# Fitting a helical minibinder to a DUF4426 protein

The surface this binder covers belongs to a DUF4426 domain-containing protein from Neptunomonas. Strands supply a patch of aromatic and aliphatic side chains, a helical stretch borders it, and polar and charged groups lie around it. The binder has 63 residues and lays its third helix across the patch.

Target sequence: MKLLRTLFLLLLTTQVAVAEQSIETERYVIHYNAFNSSLVAPEVAQKHQLQRSRYTAMLNVAVFEKQDDGTQQAVSAMLSGEVANLMQQTQKVTFTPIKEDKALYYIGSFRFGNEEVMHLVINVQPDPNQPATIIRFDQKFYTE

Starting binder: SKFLERTEKKDPEKAKIYRKIFKEAREEVERKIEEYGANDDQRSTYYLIGYIAAMSIINALEQ

This is the structural model for those sequences.
């Protein structure tokens, strides 16, 4: 568990990819993660104006720019998201930045039904002069 | 939470690992809060980051 503790320390100051969902481009590393909003304490969700319910998931995106010295720096990006269920019912995901020290996370939310498989599409554009990176993944959610 | 309860029914050893991940994330958040003397907004942000970190690791293990 030495590695796990080191990861937590790095994630609290900067985000470091260790066996996470991520996509790497020439200039960027993009981490993404979705989870049930009920895992977040009600006070925390309320303070960040995040909807918390048995039927709401949170979607996190963090964008890092590769530096010349091999390190990574959290950077802002234009984000858009779309979530669809198997019935092709779609939702737009609007992202809010969460910033502390050198960390920058984007959090959005969407609704799901119990045991629904959701199809997620995230457009990530850290450089407005370049095309967005498109992230597509599926995840099943349970009401909790 | 019901997530951990469901995991425990399906795979008790995995649930043990996930509980440890949440526990370690909470402990690290508490250490940062104590060291910084964080105000209510900063504290809330650290807890949110802690949940994000824990779930990032858990989701990677589920793959």
């Amino acid at each position: 568990m030495k590695l796990l503790r080191t990861l937590f320390l790095l994630l609290l100051t900067t985000q470091v990819a260790v066996a996470e969902q991520s996509i790497e481009t020439e200039r960027y590393v993009i981490h993404y993660n979705a989870f049930n909003s009920s895992l977040v304490a009600p006070e925390v969700a309320q303070k960040h104006q995040l909807q918390r319910s048995r039927y709401t998931a949170m979607l996190n995106v963090a964008v890092f720019e590769k530096q010349d010295d091999g390190t990574q720096q959290a950077v802002s990006a234009m984000l858009s998201g779309e979530v669809a269920n198997l019935m092709q019912q779609t939702q737009k995901v609007t992202f809010t930045p969460i910033k502390e020290d050198k960390a920058l996370y984007y959090i959005g939310s969407f609704r799901f039904g119990n045991e629904e498989v959701m199809h997620l599409v995230i457009n990530v554009q850290p450089d407005p002069n370049q095309p967005a990176t498109i992230i597509r993944f599926d995840q099943k959610f349970y009401t909790e | 939470s019901k997530f951990l309860e469901r995991t425990e029914k399906k795979d008790p050893e995995k649930a043990k690992i996930y509980r440890k991940i949440f526990k370690e994330a909470r402990e690290e958040v508490e250490r940062k809060i104590e060291e910084y003397g964080a105000n209510d907004d900063q504290r809330s942000t650290y807890y949110l980051i802690g949940y994000i970190a824990a779930m990032s690791i858990i989701n990677a293990l589920e793959q």

All structures here are predicted, and each effect comes from comparing computed interfaces rather than from measurement. Each mutant edits the binder and is compared with the reference, the best design so far, which at first is the starting binder.

## 1. Proline in place of Ile52

Introducing proline in place of Ile52 is predicted to impair binding severely. The isoleucine, midway along the third helix, rests against the target's Phe35, Asn60, Tyr105 and Ile107, whereas the mutant cannot be placed reliably. Proline probably both strips away that packing and disturbs the helix.

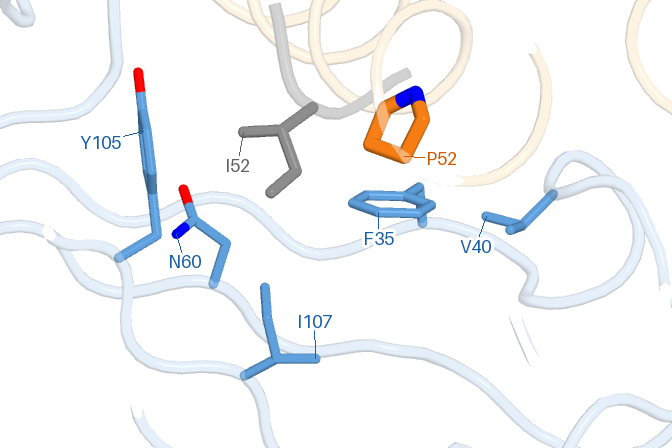
Proline (orange) in place of Ile52 (gray), overlaid on the reference pose, with target Phe35, Val40, Asn60, Tyr105 and Ile107 in blue. Each close-up shows one of several predicted models, with close polar atoms joined by dashes; the text follows the consensus of the predictions, so the two can differ.

## 2. Serine in place of Gln63

With serine in place of Gln63, predicted binding is much weaker than for the reference. The glutamine ends the binder's chain and only grazes target Gln21, yet the mutant finds no convincing bound position. So faint a contact does not explain the loss.

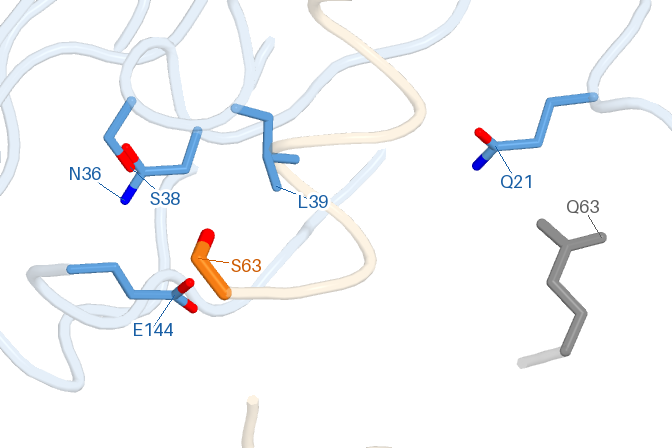
Serine in place of Gln63, overlaid on the reference pose, with target Gln21, Asn36, Ser38, Leu39 and Glu144.

## 3. Tryptophan in place of Arg31

Carrying tryptophan in place of Arg31, the binder is greatly impaired in modelled binding. This second-helix arginine sits near the target's Arg5, so removing its charge might relieve repulsion. The mutant's placement is too uncertain, however, for contacts to explain the result.

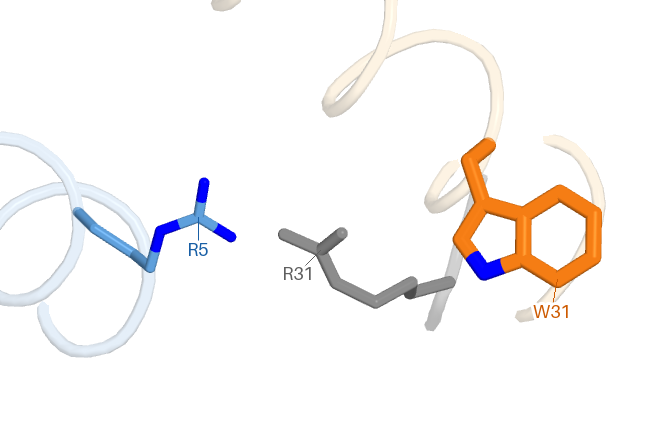
Tryptophan in place of Arg31, overlaid on the reference pose, with target Arg5.

## 4. Isoleucine in place of Tyr51

The modelled interface with isoleucine in place of Tyr51 is plausibly more stable. On the third helix, the tyrosine lies against target Leu39 and Val40 and hydrogen-bonds to the backbone of target Ala41. Isoleucine keeps Leu39 and reaches the target's Phe35. A compact hydrophobic group against that ring may outweigh the lost contacts, which include a hydrogen bond from binder Ser56 to target Asn33. This mutant becomes the reference.

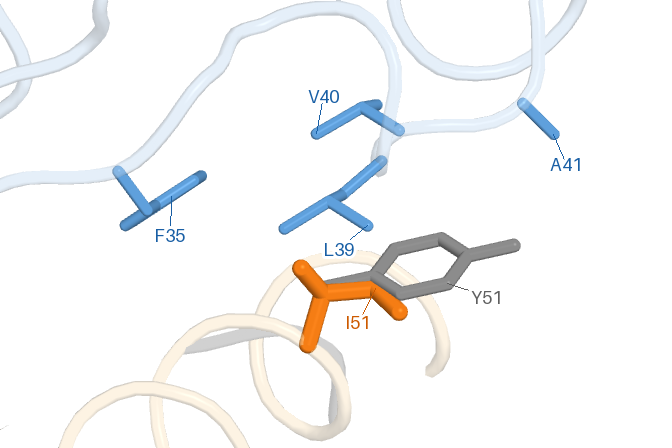
Isoleucine in place of Tyr51, with target Phe35, Leu39, Val40 and Ala41.

## 5. Proline in place of Arg6

Predicted affinity decreases with proline in place of Arg6. From the first helix, the arginine leans on target Tyr142 and forms a salt bridge with target Glu144. Proline still touches Glu144, but has no charge to pair with it and misses Tyr142. Elsewhere, binder Phe22 meets target Leu39, while binder Ser44 loses its packing against target Lys47.

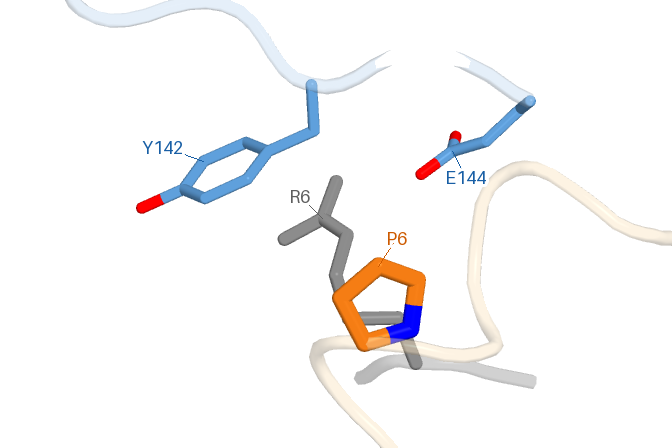
Proline in place of Arg6, with target Tyr142 and Glu144.

## 6. Valine in place of Arg6

When introduced into the reference, valine in place of Arg6 impairs computed binding. Like proline, it touches target Glu144 but gives up the salt bridge and target Tyr142. Relief of a like-charge approach between binder Lys2 and target Arg54 does not compensate. Together, these mutants suggest that the cost lies in losing arginine's contacts, beyond any helix strain from proline.

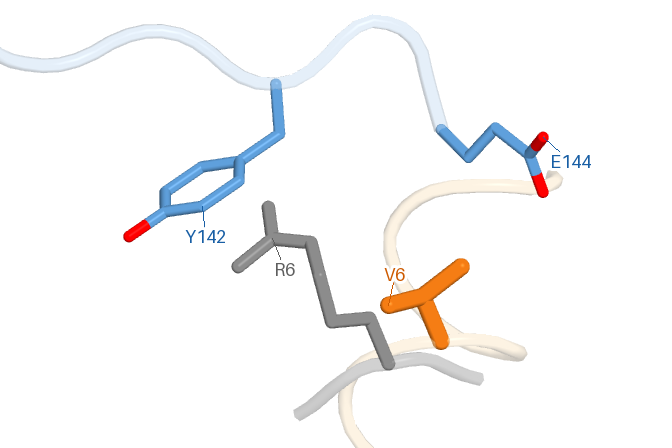
Valine in place of Arg6, with target Tyr142 and Glu144.

## 7. Methionine in place of Glu28

With methionine in place of Glu28, expected binding is about the same as for the reference. The second-helix glutamate rests on target Phe8, while methionine just brushes target Leu12. This contact near the target's N-terminus seems to contribute little, and the edit is not kept.

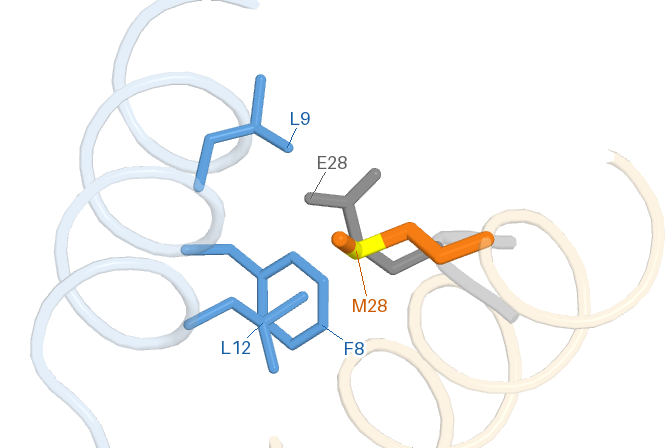
Methionine in place of Glu28, with target Phe8, Leu9 and Leu12.

## 8. Lysine in place of Tyr36

Carrying lysine in place of Tyr36, the binder improves on the reference in predicted binding. The tyrosine, late in the second helix, hardly reaches Asp101 in a target loop. Lysine forms a salt bridge with that aspartate, and turning a marginal contact into a charge pair probably accounts for the gain. The edit joins Ile51 in the reference.

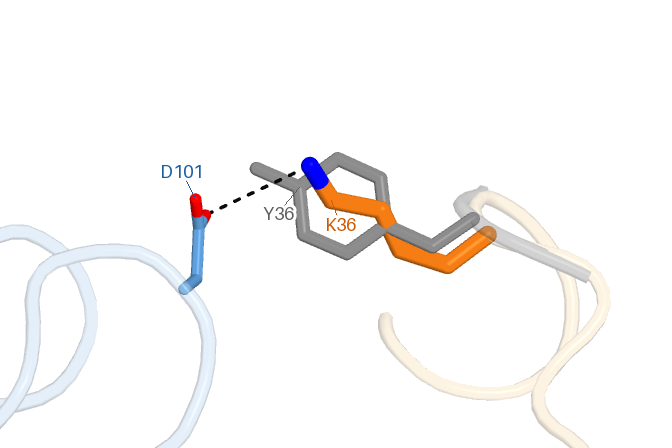
Lysine in place of Tyr36, with target Asp101.

## 9. Lysine in place of Ala53

With lysine in place of Ala53, the computed interface is plausibly more stable. The third-helix alanine sits against target Phe8, whereas lysine only skims target Tyr105. The binder also shifts: its Gln42 lets go of target Glu100, which now forms a salt bridge with binder Lys32 and contacts binder Ile49. The benefit may come from this rearrangement more than from the new lysine's own contact. This edit is carried forward too.

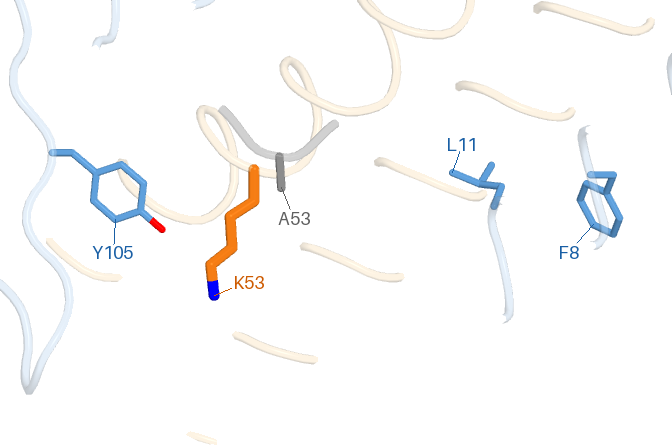
Lysine in place of Ala53, with target Phe8, Leu11 and Tyr105.

## 10. Leucine in place of Met55

Predicted affinity falls sharply with leucine in place of Met55. Both side chains meet the target's Phe35 and Leu39, but their third-helix neighbours suffer. Binder Ile51 leaves Phe35, and binder Asn59 loses its hydrogen bond to the backbone of target Ala34. Branched leucine may fit poorly where the slimmer, flexible methionine lets the helix settle.

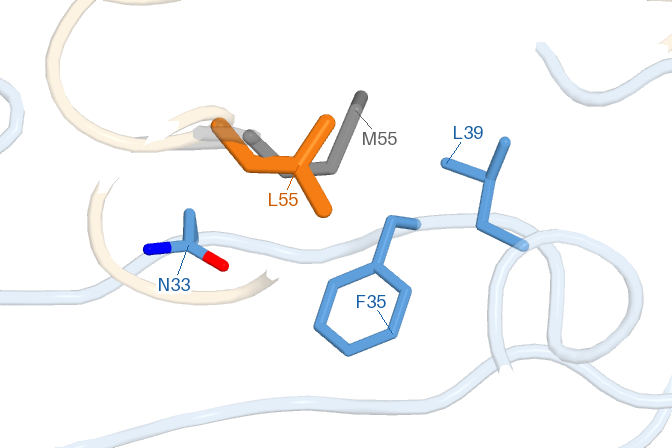
Leucine in place of Met55, with target Asn33, Phe35 and Leu39.

## 11. Leucine in place of Ile52

Putting leucine in place of Ile52 strongly impairs modelled binding. Leucine keeps the same target partners, Phe35, Asn60, Tyr105 and Ile107. Binder Tyr46 even gains a hydrogen bond to target Glu100, and binder Ile49 reaches target Ala103. Yet the binder's Ile51 and Asn59 again lose target Phe35 and Ala34, respectively. Simply moving the side chain's branch appears enough to unsettle the helix's fit.

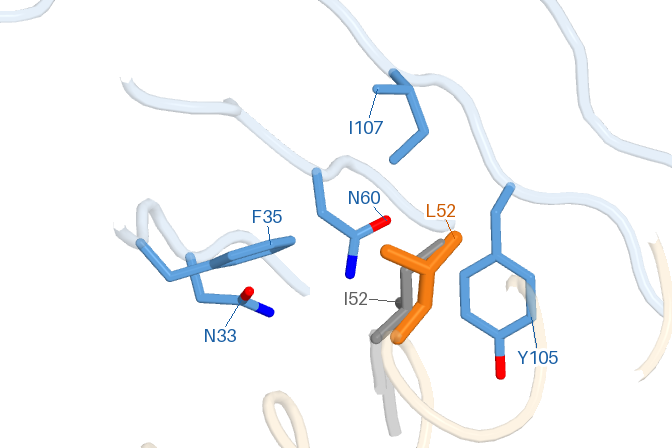
Leucine in place of Ile52, with target Asn33, Phe35, Asn60, Tyr105 and Ile107.

## 12. Tyrosine in place of Ala60

With tyrosine in place of Ala60, computed binding roughly matches the reference. Near the end of the third helix, alanine scarcely meets target Ala19 and Glu20, while the ring lies against both. Binder Ser56 adds a hydrogen bond to target Glu20, and binder Ile57 contacts target Val18. These peripheral additions bring no evident net benefit, so the reference stands.

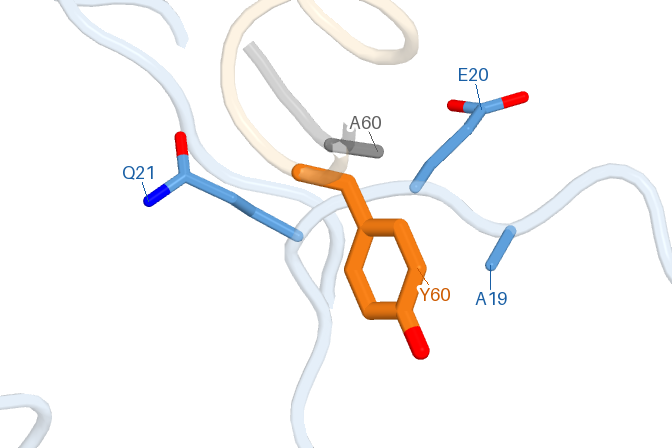
Tyrosine in place of Ala60, with target Ala19, Glu20 and Gln21.

## 13. Tyrosine in place of Leu61

Carrying tyrosine in place of Leu61, the binder is expected to bind less well than the reference. The leucine, also late in the third helix, has no consistent target partner. Tyrosine finds target Val18, but the binder's Lys32 and Ile49 both disengage from target Glu100, which looks like a poor exchange.

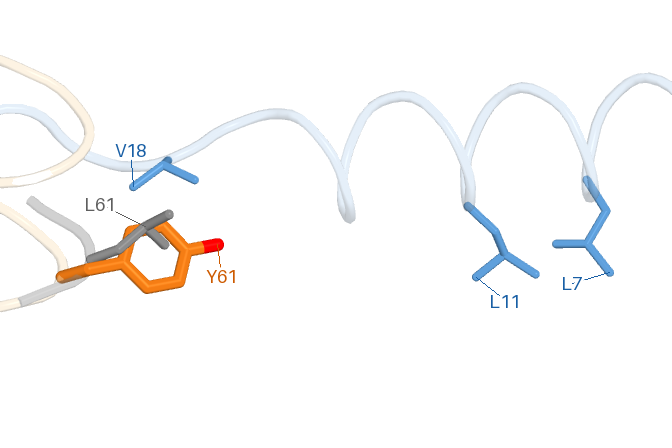
Tyrosine in place of Leu61, with target Leu7, Leu11 and Val18.

## 14. Tyrosine in place of Ile49

The predicted interface with tyrosine in place of Ile49 is plausibly far less stable. This third-helix isoleucine nestles among target Ile98, Glu100 and Tyr105; tyrosine retains only a glancing contact with Tyr105. The binder moves, its Lys32 loses the salt bridge to Glu100, and its Leu48 parts from Ile98. The ring is probably too bulky for this space.

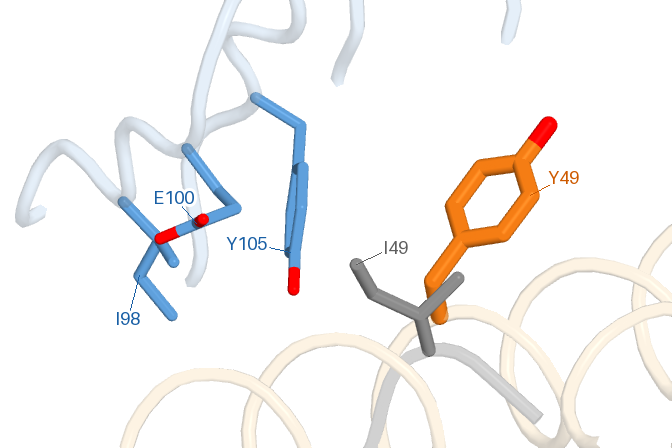
Tyrosine in place of Ile49, with target Ile98, Glu100 and Tyr105.

## 15. Methionine in place of Asn59

Computed affinity drops steeply with methionine in place of Asn59. The asparagine ties the third helix to the backbone of target Ala34 through a hydrogen bond. Methionine has no side-chain amide and only grazes target Gln21 and Gln139. Although binder Phe22 gains contact with target Leu39, the missing polar anchor seems to matter much more.

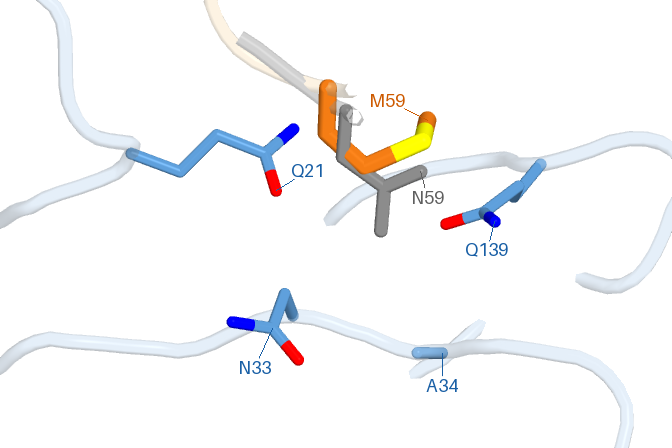
Methionine in place of Asn59, with target Gln21, Asn33, Ala34 and Gln139.

## 16. Glutamine in place of Asp40

Introducing glutamine in place of Asp40 has no appreciable effect on predicted binding. At the start of the third helix, either side chain makes only light contact with target Lys47. The aspartate's charge apparently adds little here, and the reference is unchanged.

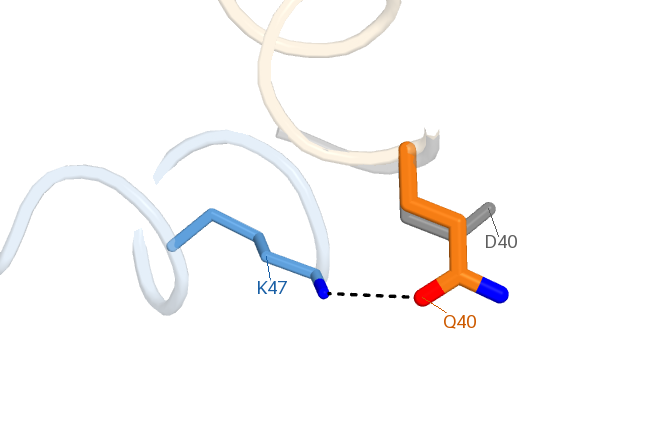
Glutamine in place of Asp40, with target Lys47.

## 17. Leucine in place of Ser44

With leucine in place of Ser44, modelled binding is far weaker than for the reference. The small third-helix serine sits against target Lys47 and hydrogen-bonds to target His48. Leucine trades that bond for packing along the target helix at Glu43, Val44 and Lys47, and the binder shifts.

Binder Asp41 gains contact with target Lys47, but target Glu144 loses its hydrogen bond to the backbone of binder Phe3 and its salt bridge to binder Arg6. Binder Lys32 also releases target Glu100. The added bulk may lever the binder away from these anchors.

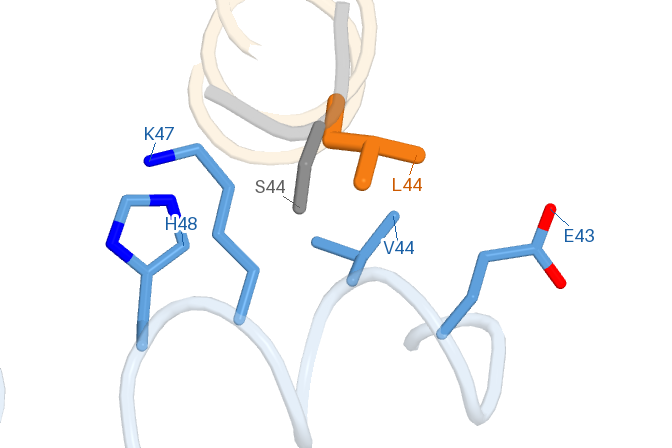
Leucine in place of Ser44, with target Glu43, Val44, Lys47 and His48.

## The resulting design

The best design in the series has isoleucine in place of Tyr51, lysine in place of Tyr36 and lysine in place of Ala53. Its interface is confidently modelled, and its predicted binding is far better than that of the starting binder.

Final binder: SKFLERTEKKDPEKAKIYRKIFKEAREEVERKIEEKGANDDQRSTYYLIGIIKAMSIINALEQ

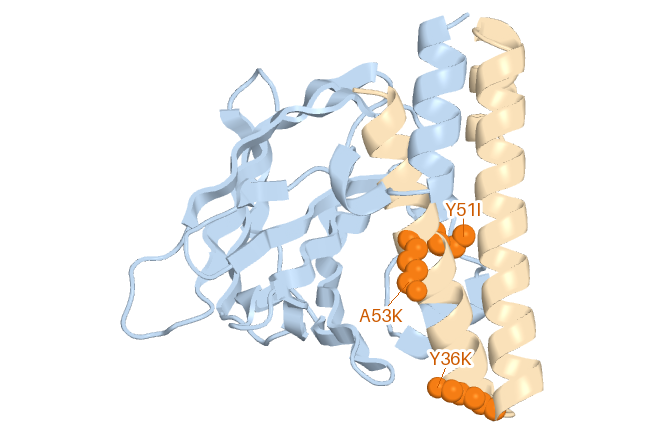
The final complex, with the target pale blue, the binder pale orange and the side chains that differ from the start as orange spheres.

## What this target wants from a binder

The predictions favor a closely fitted hydrophobic face on the third helix. Binder Ile51, Ile52 and Met55 gather around target Phe35, while binder Leu48 and Ile49 cover target Ile98. Shape appears to matter as much as hydrophobicity: isoleucine is preferred to tyrosine at binder positions 49 and 51, and even leucine is a poor substitute at 52 or 55.

Around this core, they favor small polar anchors, with binder Ser44 bonding to target His48 and binder Asn59 to the backbone of target Ala34. The target's acidic edges suit positive side chains: binder Arg6, Lys32 and Lys36 pair with target Glu144, Glu100 and Asp101, respectively. Lysine is also favored at binder position 53, perhaps for how it seats the binder.

The predictions argue against proline at helical contact positions and against hydrophobic replacements for the polar anchors. They also favor retaining binder Arg31 and Gln63, for reasons the contacts leave unclear. Extra aromatic packing near the binder's C-terminus brings no predicted gain, and is best avoided where it costs the hold on target Glu100.